Engineer: What is the target?

Analyst: It is the DNA repair protein RadC from Aquimarina, possibly just one domain of it. The site is a largely nonpolar patch, formed mostly by helices. Structures and outcomes here are computed, not measured, and may be mistaken.

Engineer: The target sequence is: MKTTNTLLSKVSEAKIIYANKVKACDRIKIKWSKDAALLFKESWDYDTIDAFETFKAMYLNRTNQVLAIVTISTGGISYALADPAKVFCGAIKCLASGIILCHNHPSGSLTPSNADKKLTERMKHAGEILGITILDHLIISREGYRSIADEGEL

The starting design, an 83-residue minibinder, is: SPPERIFRRQLRRAMALYYLMASSLSPEEILELFEDVLYRRLEEAGVSEEAMERMLERFRRDFRRFVERGPPDSFEDLLRALQ

Backbone model:
Amino acid sequence: MKTTNTLLSKVSEAKIIYANKVKACDRIKIKWSKDAALLFKESWDYDTIDAFETFKAMYLNRTNQVLAIVTISTGGISYALADPAKVFCGAIKCLASGIILCHNHPSGSLTPSNADKKLTERMKHAGEILGITILDHLIISREGYRSIADEGEL
Amino acid sequence: SPPERIFRRQLRRAMALYYLMASSLSPEEILELFEDVLYRRLEEAGVSEEAMERMLERFRRDFRRFVERGPPDSFEDLLRALQ
């Protein structure tokens, strides 16, 4: 018995339903980091937001309308949670031109770690080559959020 | 032509993804991803089913030829390969 164990198989199993069912005139548009933070928090499981890290990607078209929000990873203890291959395969599949990254800190701290900053730089570099812009990286907690872009560090 | 621009753009992106993610993604995984994207873009552009099939076959051939040469040693070499 053979099972397909490829990244594309896992990306294909994650449905990008949001964009397929919403007319262009009805899509949510992101103007400010708070718009993205609100939408991400709506998608988050608040039963676990204080327990473990979850990493999500929001995919946007060229006019910053939201195409989809996908979970990249859930549960884990390391900065390797956000696999760039998963992030960019999802973006390519939904025809995105922009990405906003988001993860929670269970502790409630909104301070980006060095690992968070290095991950962001790695994603930016890959995005530049692929023609997909990393627009922001948000850190959220039950109480608030922080935008790395708003802090001038993106 | 618009279909040829779509083809070149997606082929360049597939090559770039291979350069960036070869340790994580097989060439076949990249092909599956970009064949779907290319099909959808060509369909949106009004390309006939027959022409789309020929372009997809060519896409697979061109990408596999790139992979057979091995990943570029540097970003500069990648840019030369994409010209």

How do they meet?

Analyst: The binder's first helix lies against target P84, A85, A126, I129 and L130. Its second covers C89, I92, K93 and L95, and its fourth reaches I129.

Engineer: The first round is F75E, in the binder's fourth helix, where phenylalanine rests against target I129. Does the prediction say it helps, hurts or is neutral?

Analyst: It helps. Glutamate keeps the I129 contact and hydrogen-bonds to target H125, so a polar tip may suit this spot. F75E carries forward.

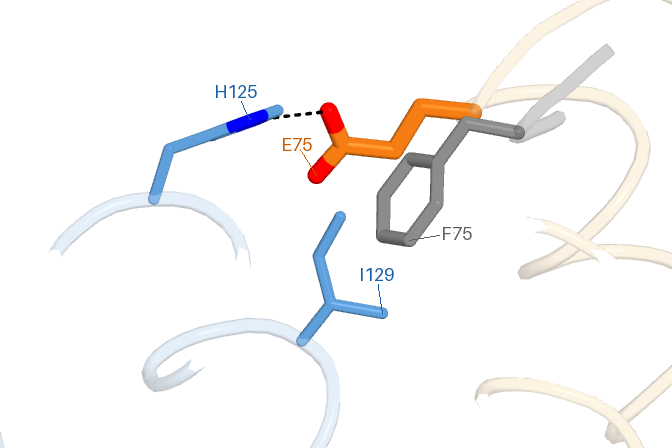
F75E beside target H125 and I129, with the old side chain gray, the new one orange and target residues blue. Only one of the repeated predictions is pictured each time, with dashes for its possible hydrogen bonds; the text follows the consensus of the predictions, so the two can differ.

Engineer: Binder L17, in the first helix, touches target L130. Does L17Y strengthen binding?

Analyst: No, predicted binding weakens. Tyrosine reaches target F88, I92 and L130 and hydrogen-bonds to the A85 backbone, but binder L25 loses target A85 and C89. The larger ring may displace neighboring packing.

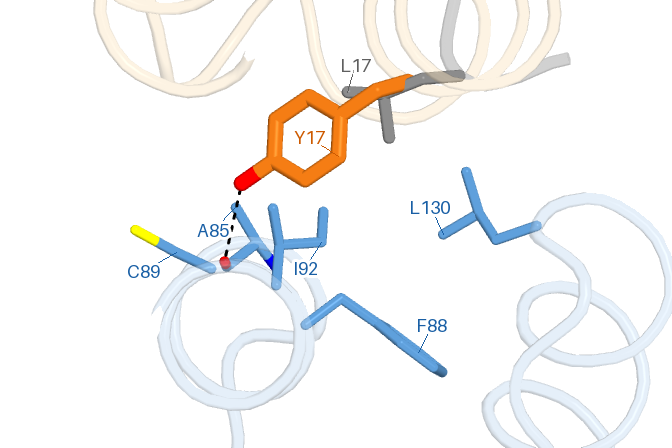
L17Y with target A85, F88, C89, I92 and L130.

Engineer: Binder R40, in the second helix, hydrogen-bonds to target K93's backbone and leans on L95. How does R40D compare with the best design so far?

Analyst: Its predicted affinity falls short. Aspartate holds neither contact, probably because it is short and cannot donate that hydrogen bond. Binder R13 and V37 also lose their respective contacts with target L130 and L95.

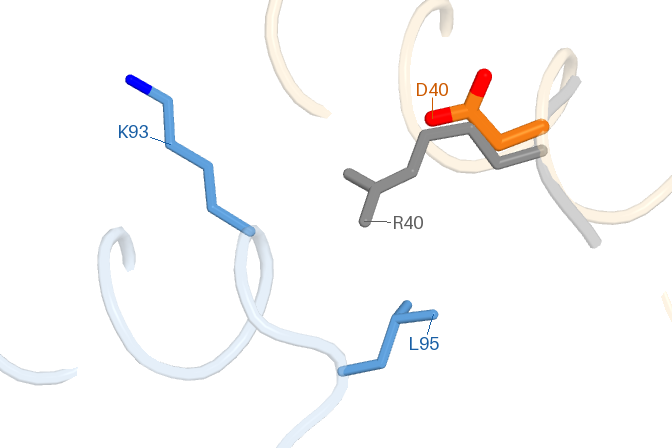
R40D with target K93 and L95.

Engineer: Binder R13, in the first helix, hydrogen-bonds to target L130's backbone. Should R13W keep, gain or lose binding?

Analyst: It is expected to lose a lot. Tryptophan retains that bond and adds target I92 and I132, but binder V37 leaves target L95, and binder R9 comes near the similarly charged target R62. The bulky ring may shift the fit.

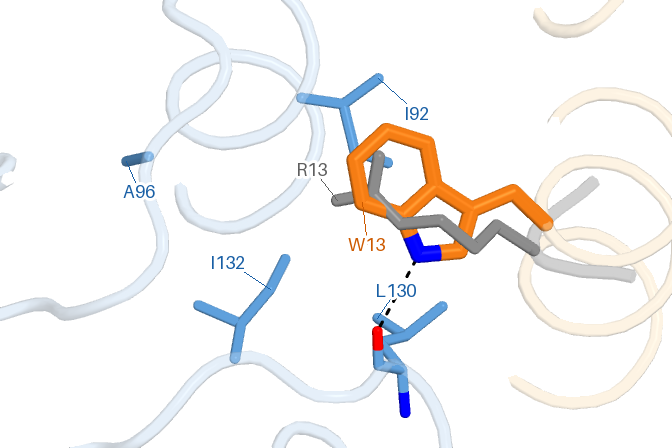
R13W with target I92, A96, L130 and I132.

Engineer: Binder M21, in the first helix, sits against target P84 and A85. Would ordering M21F give me a better binder?

Analyst: Yes, a better one by prediction. Phenylalanine keeps both contacts and adds target F88, while binder L17 gains target I92. Fuller nonpolar packing seems to outweigh the loss of binder R13's hydrogen bond. The best design so far is now F75E/M21F.

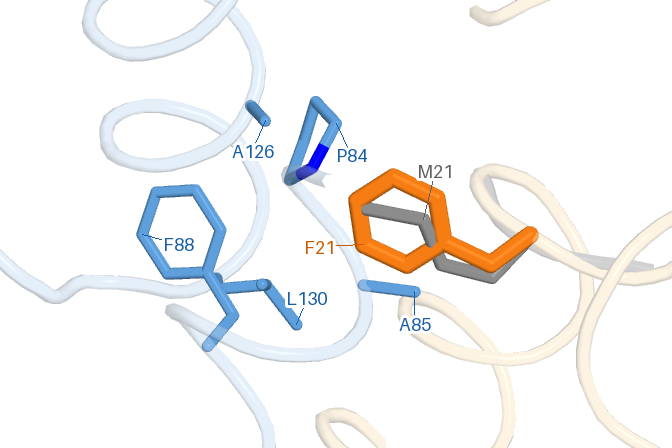
M21F with target P84, A85, F88, A126 and L130.

Engineer: That binder phenylalanine now meets target P84, A85 and F88. Is the F21P version a better binder?

Analyst: No, it is predicted to be far poorer. Proline makes no lasting contact, and binder L17 and L20 lose packing too, despite new hydrogen bonds elsewhere. Lacking a backbone NH, proline probably distorts the helix as well as removing the ring.

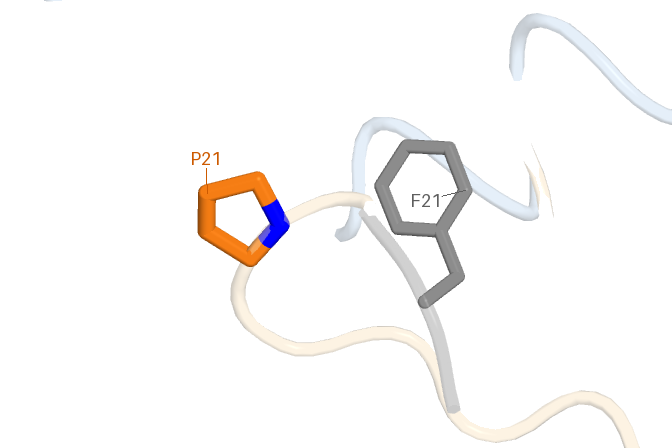
F21P, with the old binder superimposed on the new pose and no target residue near enough to draw.

Engineer: Binder R13 now only grazes target I92, A96, L130 and I132. How does R13K rate?

Analyst: Neutral in the predictions, so arginine stays. Lysine just brushes L130, and binder R40 loses target L95. Another flexible, positive side chain seems an adequate substitute.

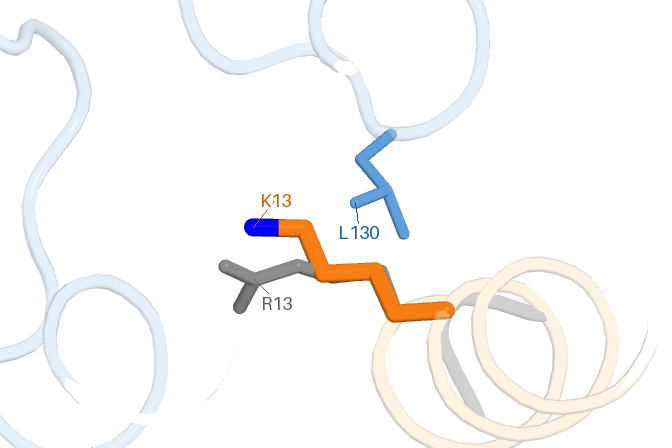
R13K with target L130, the old binder superimposed on the new pose.

Engineer: Binder V37, in the second helix, contacts target I92 and L95. Does V37A strengthen binding?

Analyst: No, predicted binding stays about the same. Alanine hardly reaches either, and binder L17 loses I92. Binder R13 gains target I132 and hydrogen bonds to the L130 and G131 backbones, which may compensate. Valine stays.

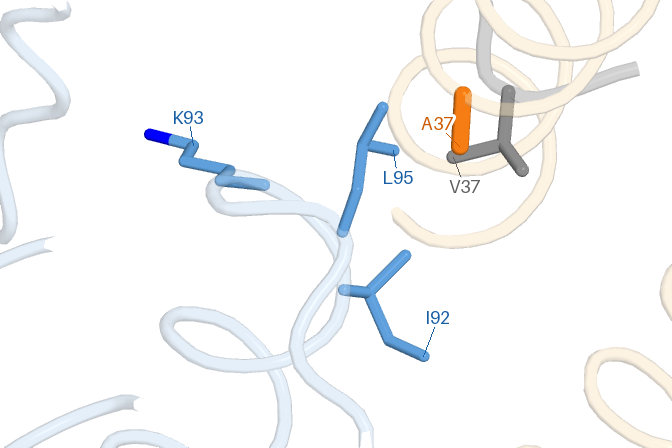
V37A with target I92, K93 and L95.

Engineer: Binder L79, in the fourth helix, has no regular partner on the target. How does L79R compare?

Analyst: It closely matches the best design so far in predicted affinity. Arginine finds no partner either, which probably explains the tie.

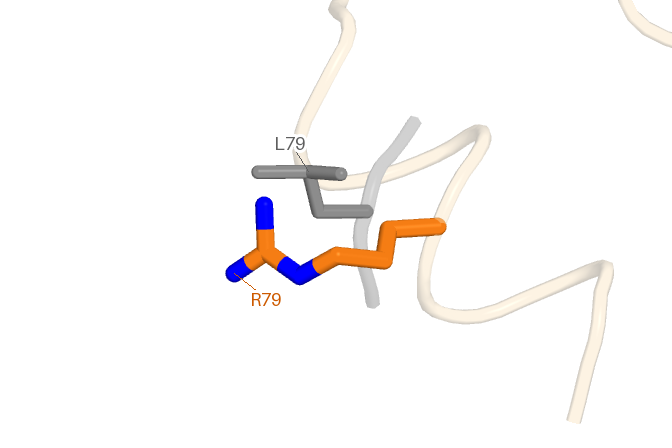
L79R, with no target residue near enough to draw.

Engineer: Binder F34, in the second helix, rests on target I92. Should F34M keep, gain or lose binding?

Analyst: It is expected to keep it. Methionine still meets I92, while binder R13 picks up target I132 and the L130 backbone. An aromatic ring seems optional here, though phenylalanine stays.

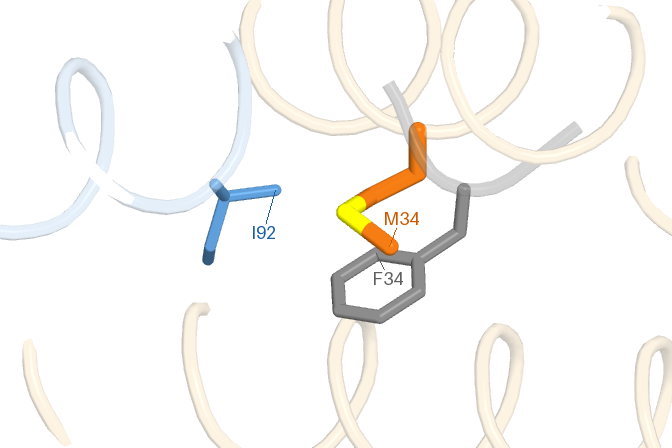
F34M with target I92.

Engineer: Binder R12, in the first helix, makes no lasting target contact. Would ordering R12A give me a better binder?

Analyst: No, an equivalent one by prediction. Alanine is also out of contact, so the arginine's charge appears to contribute little.

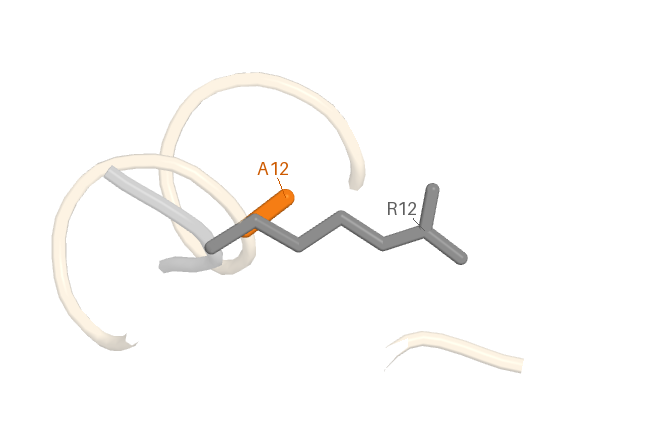
R12A, with no target residue near enough to draw.

Engineer: Binder M52, in the third helix, does not engage the target. Is the M52I version better?

Analyst: No, they are predicted to be on par. Isoleucine is likewise off the interface, where this nonpolar swap seems tolerated.

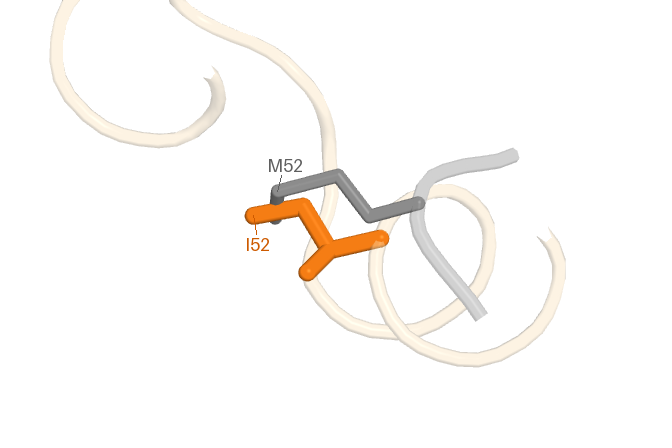
M52I, with no target residue near enough to draw.

Engineer: Back to binder R13 and its light contact with target I92, A96, L130 and I132. How does R13Y rate?

Analyst: It hurts predicted binding badly. Tyrosine only skims L130, and binder R40 loses target L95. Lysine does the same without penalty, so the contacts don't explain this. Taken with tryptophan, it suggests that large rings fit poorly here.

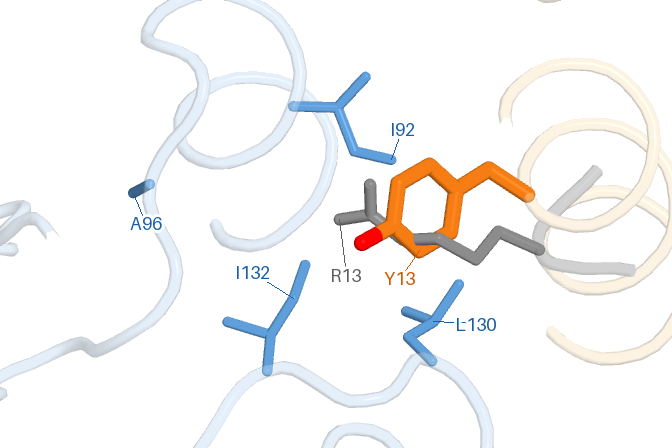
R13Y with target I92, A96, L130 and I132.

Engineer: Binder L78, in the fourth helix, just brushes target I129. Does L78F strengthen binding?

Analyst: No, predicted binding is about level. Phenylalanine settles against I129 and binder A16 gains target L130, but this extra contact apparently adds little. Leucine stays.

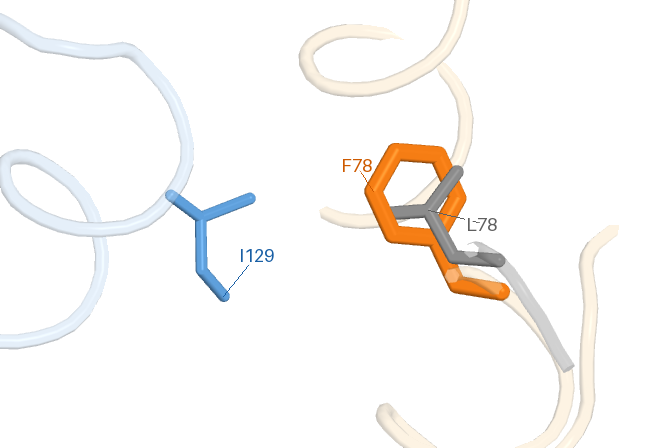
L78F with target I129.

Engineer: Binder L33, in the second helix, nestles against target C89, I92 and K93. How does L33R compare with the best design so far?

Analyst: It falls far short in predicted affinity. Arginine keeps only C89, although binder R13 gains target I132. A positive charge probably suits neither this nonpolar spot nor the neighboring K93.

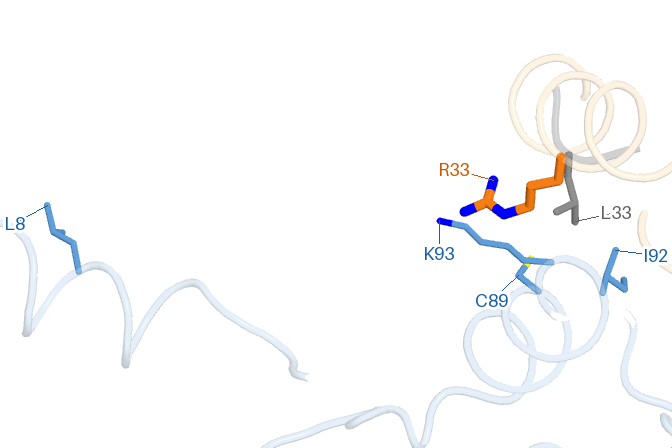
L33R with target L8, C89, I92 and K93.

Engineer: Starting again from that leucine against target C89, I92 and K93, should L33A keep, gain or lose binding?

Analyst: It is expected to lose binding. Alanine retains only K93, and binder L25 loses target C89. Since no charge is added, this suggests that nonpolar bulk itself matters.

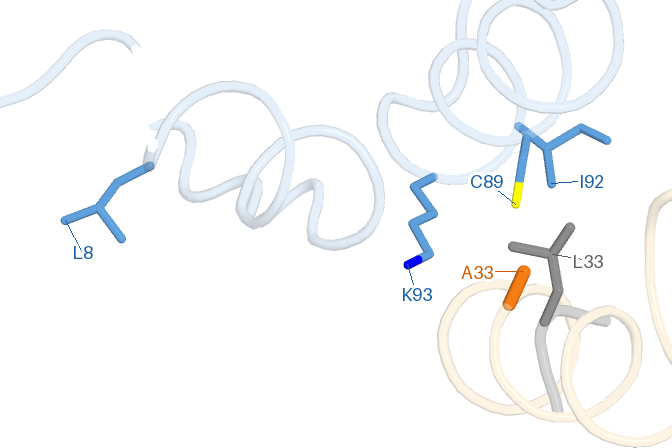
L33A with target L8, C89, I92 and K93.

Engineer: Binder S24, in the loop after the first helix, lightly touches target A85. Would ordering S24E give me a better binder?

Analyst: No, a comparable one by prediction. Glutamate lies against A85 but approaches the negative target D83, so packing and repulsion may cancel. Serine stays.

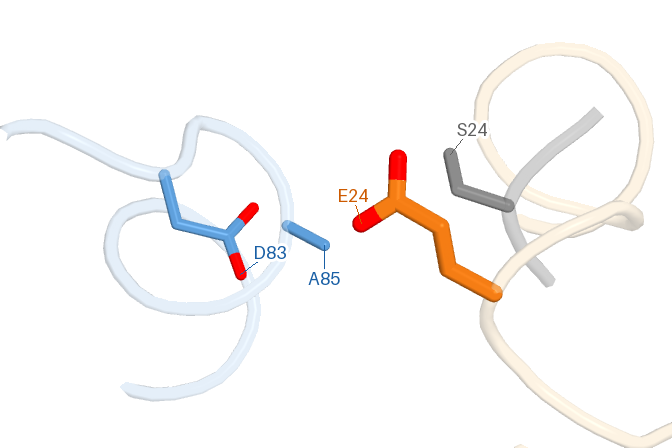
S24E with target D83 and A85.

Engineer: Binder L33 still contacts target C89, I92 and K93. Is the L33I version better?

Analyst: No, they are on par in the predictions. Isoleucine preserves those contacts, consistent with a need for a nonpolar side chain of about leucine's size.

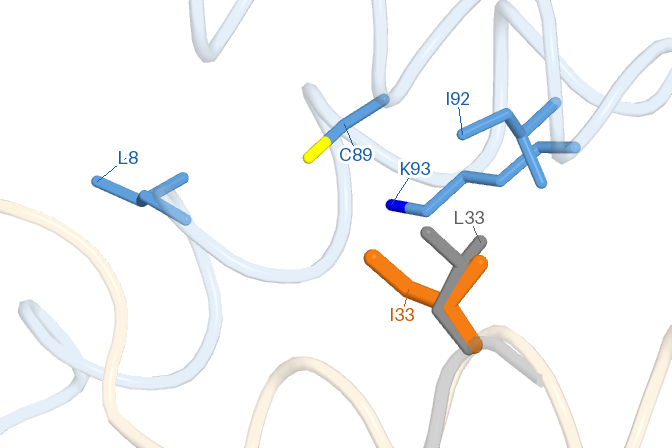
L33I with target L8, C89, I92 and K93.

Engineer: Which design is best overall?

Analyst: F75E/M21F, which is predicted to bind better than the start and has a confidently modelled interface. Its sequence is: SPPERIFRRQLRRAMALYYLFASSLSPEEILELFEDVLYRRLEEAGVSEEAMERMLERFRRDFRRFVERGPPDSEEDLLRALQ

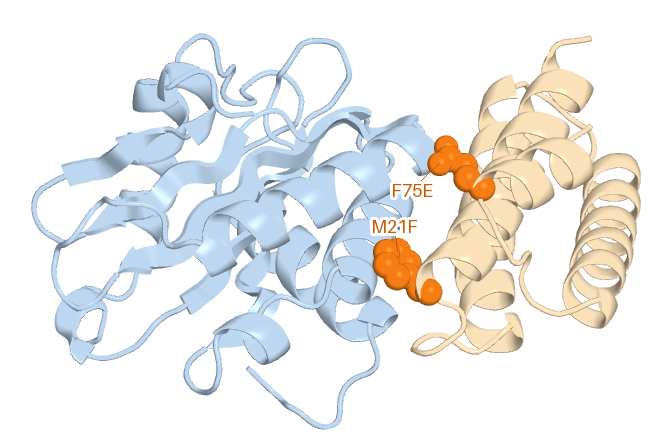
The final complex, with the target pale blue, the binder pale orange and the mutated side chains E75 and F21 as orange spheres.

Engineer: What does this target want from a binder?

Analyst: The predictions favor a nonpolar center with polar edges. Binder position 21 prefers phenylalanine against target P84, A85 and F88, and position 33 needs something like leucine or isoleucine against C89, I92 and K93. Binder L17, L20 and L25 extend the nonpolar face, while position 34 also accepts methionine and position 37 alanine.

At the edges, arginine beats aspartate at binder position 40, reaching target K93's backbone, and binder D36 forms a salt bridge with that lysine. Glutamate beats phenylalanine at binder position 75, though its hydrogen bond to target H125 is absent from the final model, leaving the reason uncertain.

On the binder, the predictions argue against large rings at 13, tyrosine at 17, proline at 21, and arginine or alanine at 33. The mutations away from the interface bring no predicted gain, and extra contacts alone do not guarantee one.